A glutamate stands out on one helix of the ribonuclease VapC from an Acidobacteriota bacterium, its charged side chain set among mostly nonpolar neighbors. An 82-residue minibinder is modelled against this helix and the surface around it. Every structure and outcome described here is a computed prediction, and none has been checked by experiment.

Target sequence: MRTCLVDTGPFVSYLDREDTTHVDVADFLNNFKGRLTTTGAVIGEVMYFISELPYGPVSFAEFLIASQTHIVPLTASREVLSAAELMHRYRDTPMDFADATLVLLSEQTGTTEILTLDRRGFSTYRTAKGKAFSLVLR

Starting binder: GLTPEERELERRIEALVAFFRKLAELVEEAGLEDFAEFHRSLAEQVERLGPKNARFLEILEDIARRYGSPEEAVERMKEIAR

The two are predicted to dock like this:
Amino acid sequence: MRTCLVDTGPFVSYLDREDTTHVDVADFLNNFKGRLTTTGAVIGEVMYFISELPYGPVSFAEFLIASQTHIVPLTASREVLSAAELMHRYRDTPMDFADATLVLLSEQTGTTEILTLDRRGFSTYRTAKGKAFSLVLR
Amino acid sequence: GLTPEERELERRIEALVAFFRKLAELVEEAGLEDFAEFHRSLAEQVERLGPKNARFLEILEDIARRYGSPEEAVERMKEIAR
Repeated sequence: MRTCLVDTGPFVSYLDREDTTHVDVADFLNNFKGRLTTTGAVIGEVMYFISELPYGPVSFAEFLIASQTHIVPLTASREVLSAAELMHRYRDTPMDFADATLVLLSEQTGTTEILTLDRRGFSTYRTAKGKAFSLVLR
Repeated sequence: GLTPEERELERRIEALVAFFRKLAELVEEAGLEDFAEFHRSLAEQVERLGPKNARFLEILEDIARRYGSPEEAVERMKEIAR
């Protein structure tokens, strides 16, 4: 079964139909047959950005249930330390915490396919084994 | 009378309300009272606010299609409540 990591941008874009990338993101999500996976930090970031949208948080919760998105917390102190080390390594990009947790999730699962709007960032990041991410949006 | 566009909007709202009310009923039968209250509230909000917010109706319609049916949705909610 094909697995795809999901970043903050696509979730926000999906929930905001007026977003310029909404159509491309919705098309991918509606046609993707595999497992979506993401991190707790991404969830928190999405909830922050969509709080001002009417029904934003409710719609996001419903989407996560309906899509059966697998959410990996990555909240142990050791994982937070690993994320901080990544953020330092990529401080000039810069990498934020949610991005770092997606890199850690890739390392834990072997998954490198990612739905993201941050092409520059995720074209740059590498896993500990040196693997590049495969960006599923053009 | 209503325009064709207004009549279509009413049908869309009615369909979503029916979906989430049926879902609330099924999750209540499954013993998931918090999910039941949540979905009853969502159905009420769709009925009251849906005419004013076509963007969120479209998103909720996409989500309902992804569930497939209220029966399929309750099975997913049982899994997360486990």

The glutamate is the target's Glu62, flanked by Val58, Phe63, Ile65 and Ala66. Nearby target loops present Tyr55 and the charged Asp16, Arg17 and Glu18. The binder faces this site with its second, third and fourth helices. Each candidate carries substitutions in the binder and is compared with the parent sequence, the best design up to that point.

## Candidate 1: Positions 42 and 62

Leu42→Tyr and Asp62→Val are made together. Leu42, in the binder's second helix, packs against the target's Val58 and Glu62, while Asp62, in the third, only grazes the target's Tyr14.

The candidate ranks worse and yields no reliable bound structure. Tyrosine may be too bulky for the leucine's place, but the two effects cannot be separated.

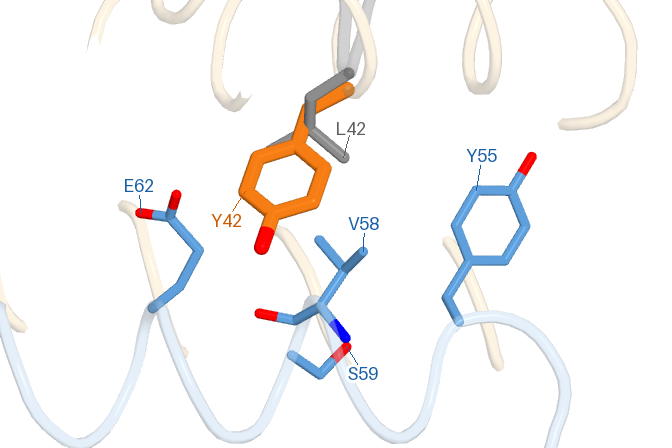
Leu42→Tyr, laid onto the earlier design's pose near the target's Tyr55, Val58, Ser59 and Glu62, with the old side chain gray, the new one orange and target residues blue. Only one of the repeated predictions is pictured each time, with dashes for its possible hydrogen bonds; the text counts only contacts that most of the models share.

## Candidate 2: Positions 56 and 67

Phe56→Met and Tyr67→Met replace aromatic residues in the third helix. Phe56 lies against the target's Leu53 to Gly56 and Ser59. Tyr67 hydrogen-bonds to the target's Glu62 and rests on Ile65 and Ala66.

The pair is expected to hurt, and the binder's placement becomes uncertain. Methionine offers neither a flat ring nor a hydroxyl, though which loss matters is unresolved.

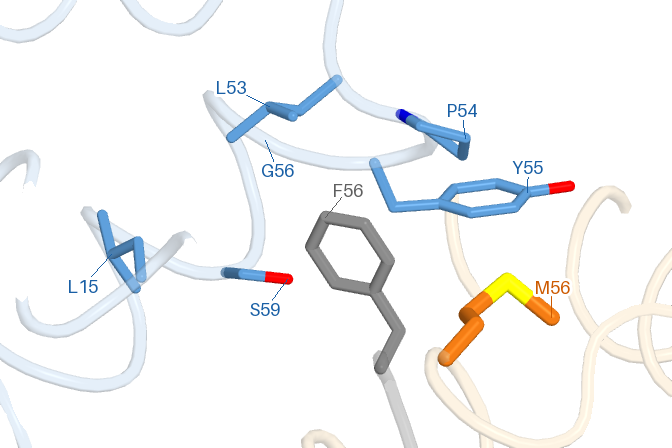
Phe56→Met beside the target's Leu15, Pro54, Tyr55 and Ser59.

## Candidate 3: Position 56

Phe56→Ile alone changes the residue that covers the target's Tyr55 loop and Ser59.

The ranking is essentially unchanged. Isoleucine touches only Tyr55, which suggests that the ring's wider contacts add little in this parent sequence.

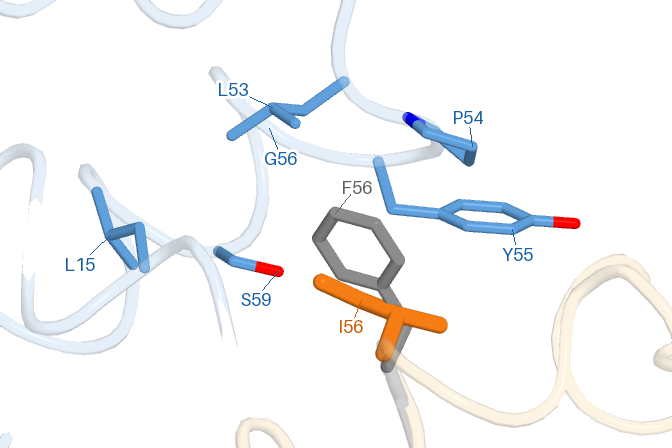
Phe56→Ile with the target's Leu53, Pro54, Tyr55 and Ser59.

## Candidate 4: Position 45

Gln45→Ala shortens a second-helix residue that packs against the target's Tyr55 and shares a backbone hydrogen bond with it.

The candidate ranks better and becomes the parent sequence. Alanine still touches Tyr55, although the hydrogen bond disappears, as does the packing of the binder's Glu58 on the target's Arg17. Alanine favors helices and has no flexible side chain to immobilize, which may outweigh those losses.

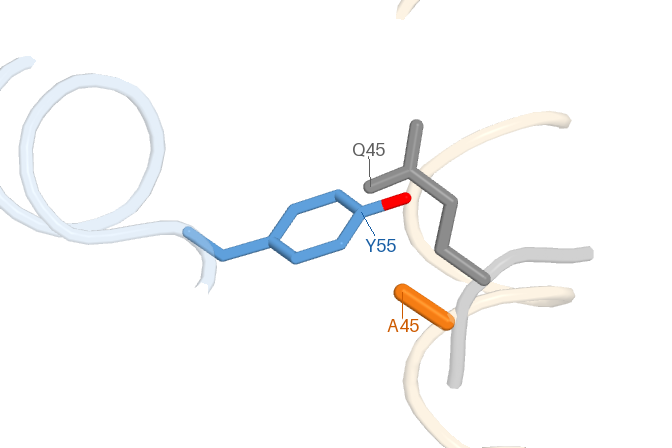
Gln45→Ala next to the target's Tyr55.

## Candidate 5: Positions 49 and 66

Leu49→Asp accompanies Arg66→Ile. Leu49, in the second helix, leans on the target's Tyr55. Arg66, in the third, lies across the target's Phe63 and Ala66 and hydrogen-bonds to the backbone of Leu29.

The modelled interaction gets much stronger, and both substitutions are carried forward. Asp49 adds a hydrogen bond to Tyr55 while staying packed against it, and Ile66 contacts the target's Asn30, Phe63 and Ala66. The binder's Asp62 trades a hydrogen bond with Tyr14 for packing on Asn30, and its Glu58 again packs on Arg17. A polar partner for the tyrosine and a nonpolar cover for Phe63 are both plausible gains, but neither can be credited alone.

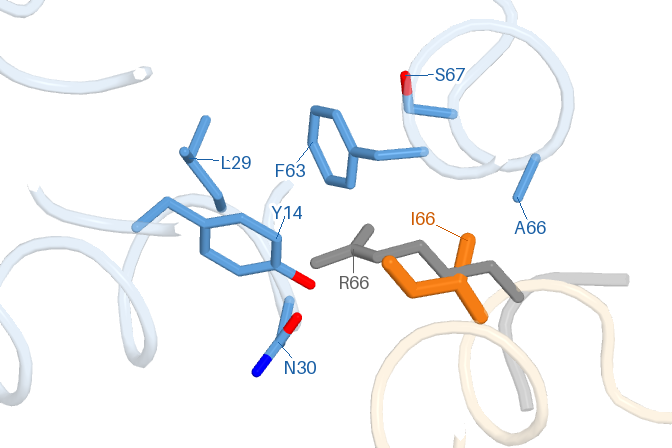
Arg66→Ile among the target's Leu29, Asn30, Phe63 and Ala66.

## Candidate 6: Position 67

Tyr67→Leu replaces the binder residue that hydrogen-bonds to the target's Glu62 and packs against Glu62, Ile65 and Ala66.

This is expected to reduce affinity sharply. Leucine reaches only Ala66, and the binder's Ile59 loses touch with the target's Tyr14. Tyrosine probably fits because its ring covers nonpolar surface while its hydroxyl satisfies the carboxylate. Neither leucine nor the earlier methionine can do both.

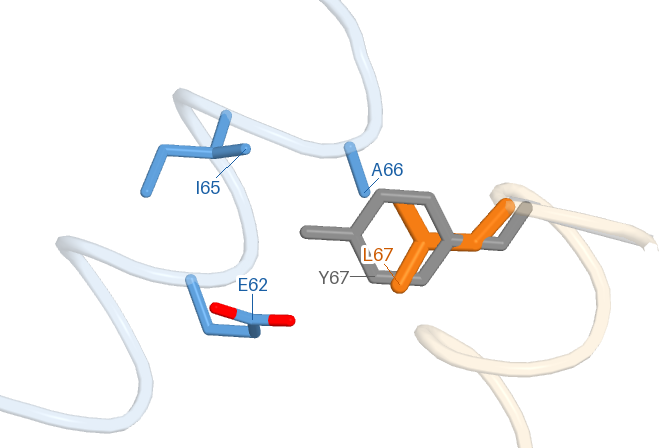
Tyr67→Leu facing the target's Glu62, Ile65 and Ala66.

## Candidate 7: Position 42

Leu42→Asn puts an amide of similar size where the binder's leucine packs against the target's Glu62.

The candidate ranks far worse. Asparagine does hydrogen-bond to Glu62, and the binder's Phe35 and Phe38 gain contacts on that target helix, but its Ile59 leaves Tyr14. The new bond probably cannot repay the loss of nonpolar packing, and asparagine is also a poor helix former.

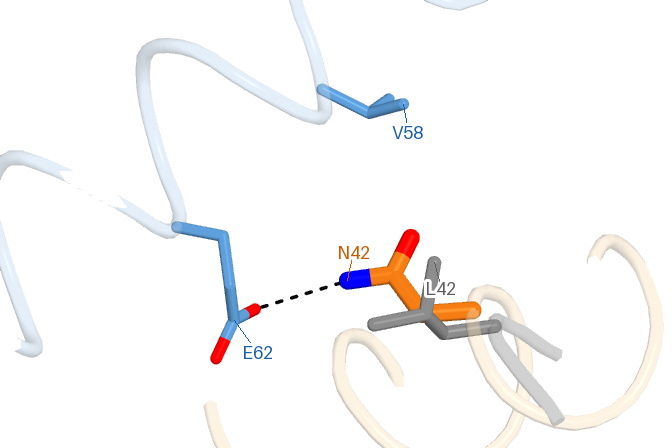
Leu42→Asn near the target's Val58 and Glu62.

## Candidate 8: Position 66

Ile66→Asn makes a polar residue of the one resting on the target's Asn30, Phe63 and Ala66.

The modelled interaction gets much weaker, with no dependable binding geometry left to inspect. A likely explanation is that a short amide gives up its water without covering Phe63 and Ala66 as a hydrocarbon does.

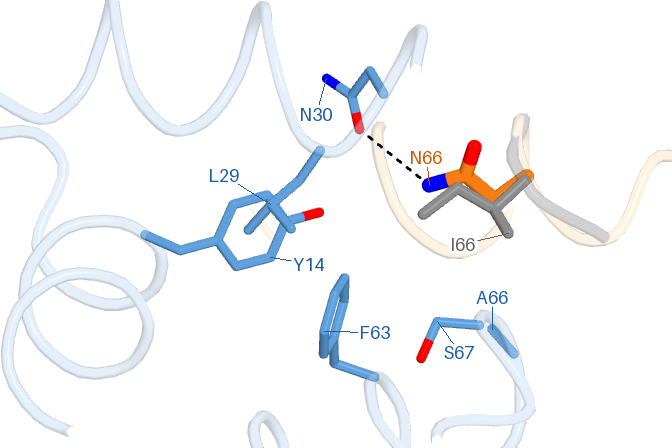
Ile66→Asn with the target's Asn30, Phe63 and Ala66.

## Candidate 9: Position 76

Arg76→Ile alters the binder's fourth helix, where arginine touches the target's Ala66 and Gln68 and hydrogen-bonds to the Ala66 backbone.

The substitution is expected to enhance affinity and joins the parent sequence. Isoleucine gives up the hydrogen bond, keeps Gln68 and now packs on the target's Ile65. It appears to extend the nonpolar cluster that the binder's Tyr67, Met77 and Ile80 form around that residue.

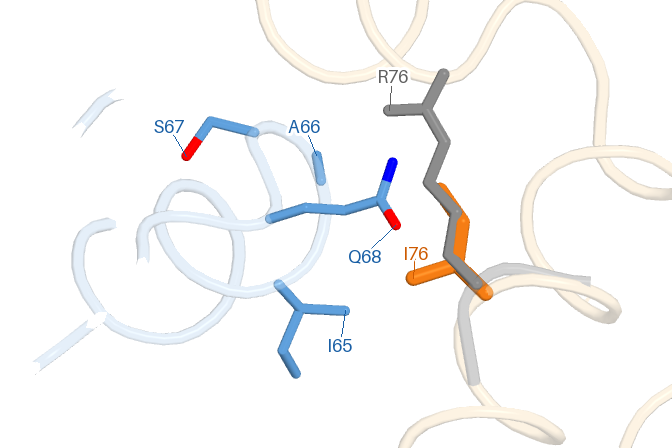
Arg76→Ile beside the target's Ile65, Ala66 and Gln68.

## Candidate 10: Position 56

Phe56→Gln replaces a ring that, in the current parent sequence, packs only against the target's Tyr55.

The candidate ranks about level, so phenylalanine stays. Glutamine hydrogen-bonds to the backbone of the target's Leu15 and Arg17 and touches Pro54. Tyr55 meanwhile exchanges the binder's Ala45, Arg48 and Asp49 for Val46, Gly50 and Asn53. The gains and losses seem to cancel.

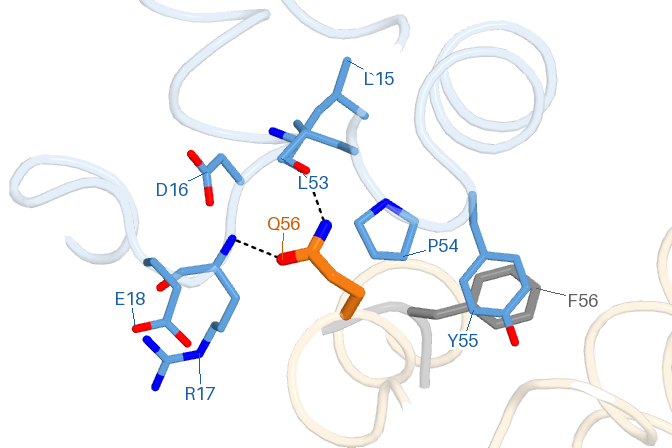
Phe56→Gln between the target's Leu15, Arg17, Pro54 and Tyr55.

## Candidate 11: Position 39

His39→Tyr enlarges a second-helix residue that both hydrogen-bonds to the target's Glu62 and packs against it.

The change is expected to hurt badly. Tyrosine keeps both interactions, but the binder's Tyr67 stops packing on Glu62, and its Arg55 loses a salt bridge to the target's Asp16. The longer side chain may nudge the binder out of position, so preserving a local bond is not enough.

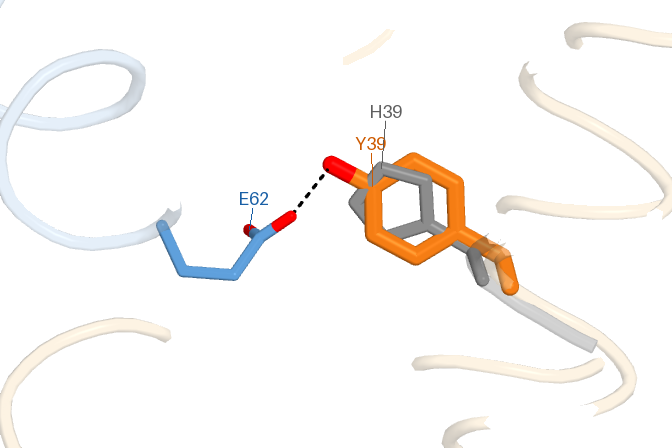
His39→Tyr at the target's Glu62.

## Candidate 12: Position 60

Leu60→Pro changes a third-helix residue that makes no consistent contact with the target.

The candidate ranks much worse. Proline makes no lasting contact either, and the salt bridge from the binder's Arg55 to the target's Asp16 is lost. Lacking a backbone amide hydrogen, proline probably distorts the helix that presents much of the interface.

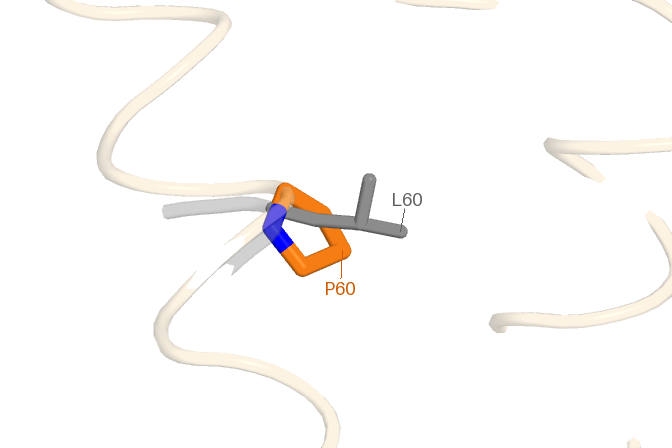
Leu60→Pro, with no target residue near enough to draw.

## Candidate 13: Position 66

Ile66→Val trims one carbon from the binder side chain that meets the target's Asn30, Phe63 and Ala66.

The modelled interaction gets weaker. Valine retains Asn30 and Ala66 but no longer reaches Phe63. Taken with the asparagine result, this suggests that the position needs both nonpolar character and sufficient length.

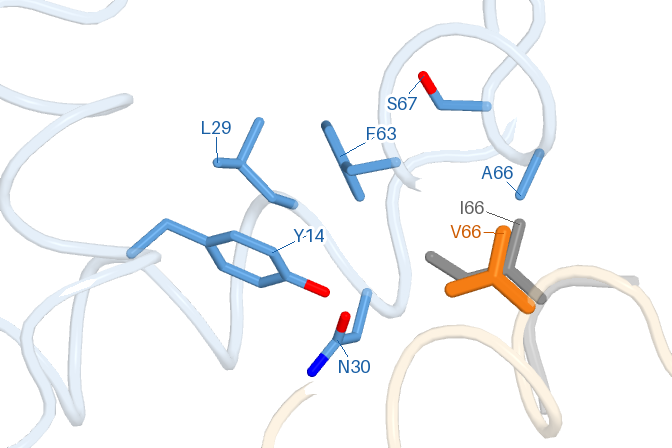
Ile66→Val opposite the target's Asn30, Phe63 and Ala66.

## Candidate 14: Position 56

Phe56→Ile is now made in a parent sequence carrying Ala45, Asp49, Ile66 and Ile76, where the ring contacts the target's Tyr55.

This time the candidate ranks far worse. Isoleucine still touches Tyr55, while the binder's Ile59 loses the target's Tyr14. These contacts do not fully explain the drop, but the contrast with candidate 3 shows that a substitution tolerated in one background can be costly in another.

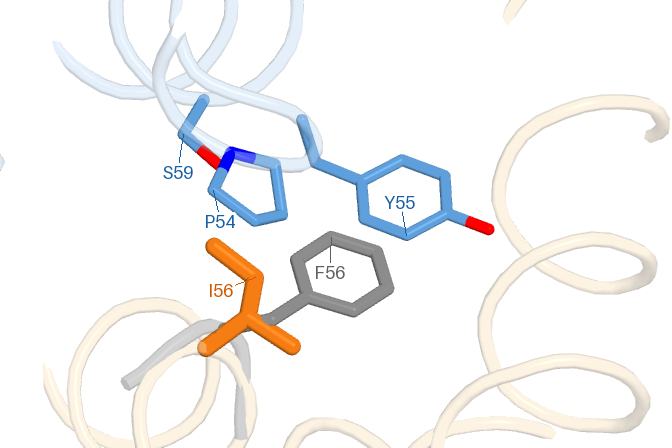
Phe56→Ile near the target's Pro54, Tyr55 and Ser59.

## Candidate 15: Positions 39 and 56

His39→Tyr is combined with Phe56→Gln, changing the binder's hydrogen-bond partner for the target's Glu62 and its ring against Tyr55.

The combination is expected to reduce affinity, though less severely than His39→Tyr alone. Tyr39 holds on to Glu62, and Gln56 again bonds to the target's Leu15 and Arg17 backbone as Tyr55 changes partners. The single substitutions point to Tyr39 as the liability, perhaps partly cushioned by the glutamine.

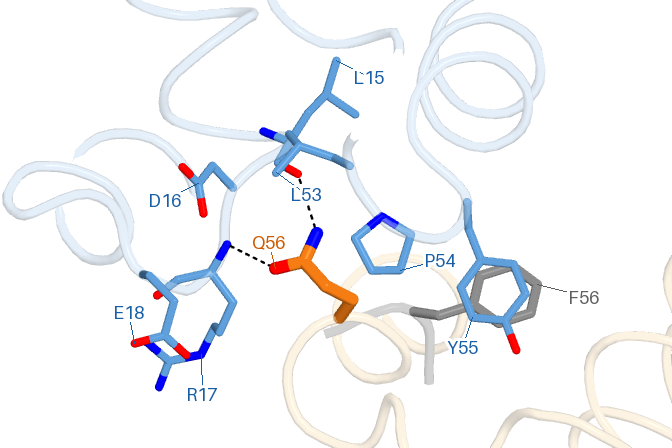
Phe56→Gln with the target's Leu15, Arg17, Pro54 and Tyr55.

## Candidate 16: Position 42

Leu42→Glu introduces a charge where the binder's leucine lies against the target's Glu62.

The modelled interaction weakens greatly. The two carboxylates sit close together, and the binder's His39 no longer packs on Glu62. Repulsion is a likely contributor, but neutral asparagine also fares poorly here, so losing leucine's nonpolar fit probably matters too.

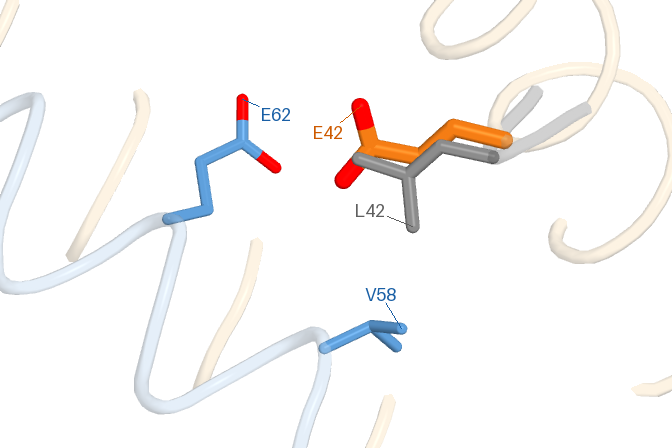
Leu42→Glu beside the target's Val58 and Glu62.

## Candidate 17: Position 58

Glu58→His replaces a third-helix residue that packs against the target's Arg17 and forms a salt bridge with it.

The ranking hardly moves, and the parent sequence is retained. Histidine keeps the packing and swaps the salt bridge for a hydrogen bond to the target's His22. The two polar interactions appear to be of similar value.

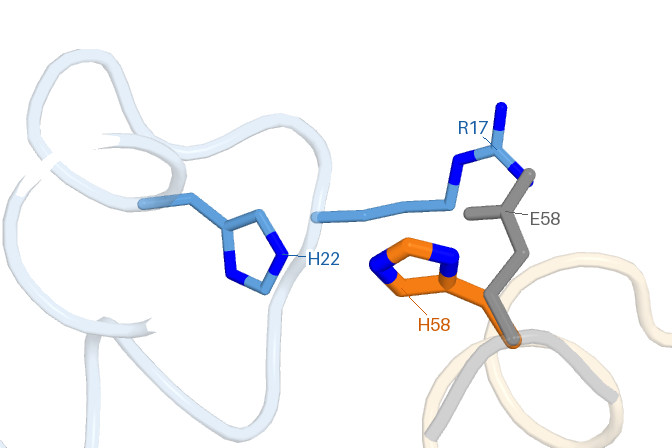
Glu58→His with the target's Arg17 and His22.

## Candidate 18: Position 56

Phe56→Met, on its own, puts a flexible chain in place of the binder's ring against the target's Tyr55.

The substitution is expected to hurt considerably. Like isoleucine in this background, methionine keeps Tyr55 while the binder's Ile59 loses the target's Tyr14. The ring may help seat the third helix, a role that glutamine could fill through its bonds to the target backbone.

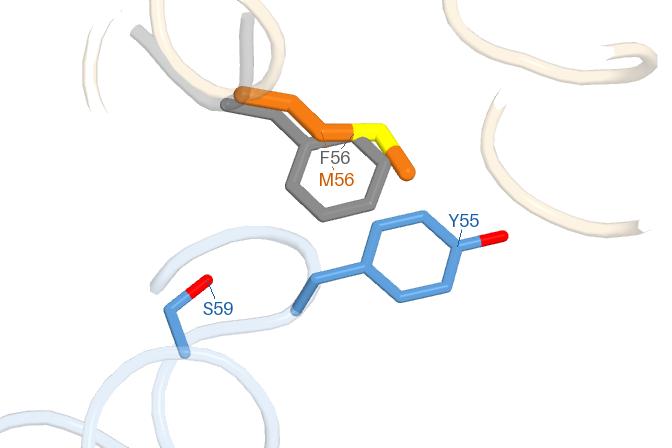
Phe56→Met near the target's Tyr55 and Ser59.

## The resulting design

The best design is candidate 9, which carries Gln45→Ala, Leu49→Asp, Arg66→Ile and Arg76→Ile. It ranks far better than the starting binder, and its interface is predicted with confidence.

Final binder: GLTPEERELERRIEALVAFFRKLAELVEEAGLEDFAEFHRSLAEAVERDGPKNARFLEILEDIARIYGSPEEAVEIMKEIAR

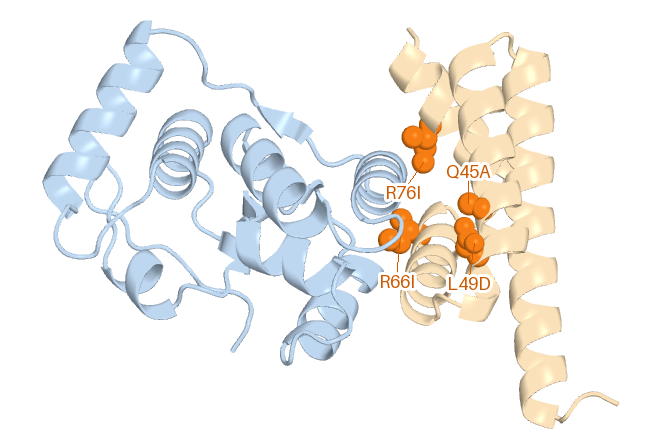
The whole final complex, with the target pale blue, the binder pale orange and the side chains that differ from the start shown as orange spheres.

## What the target favors

The predictions favor a close fit around the target's Glu62, with the binder's His39 and Tyr67 supplying hydrogen bonds and Leu42 supplying nonpolar packing. Beside it, they favor hydrophobic side chains: isoleucine at binder position 66, long enough to reach the target's Phe63, and isoleucine at 76, joining Met77 and Ile80 on the target's Ile65.

At the target's Tyr55, the preferred arrangement has a small residue at binder position 45 and phenylalanine at 56, where glutamine does about as well. Aspartate at 49 adds a hydrogen bond, though its separate contribution is unknown. Binder position 58 accepts either glutamate or histidine. Several poorer candidates lose the packing of the binder's Ile59 on Tyr14 or the salt bridge from its Arg55 to Asp16, so both look worth preserving.

The predictions argue against tyrosine at binder position 39, polar or acidic residues at 42, leucine at 67, and shorter or polar residues at 66. They also disfavor isoleucine or methionine at 56 in the final background, and proline within the third helix, even at a position that does not touch the target.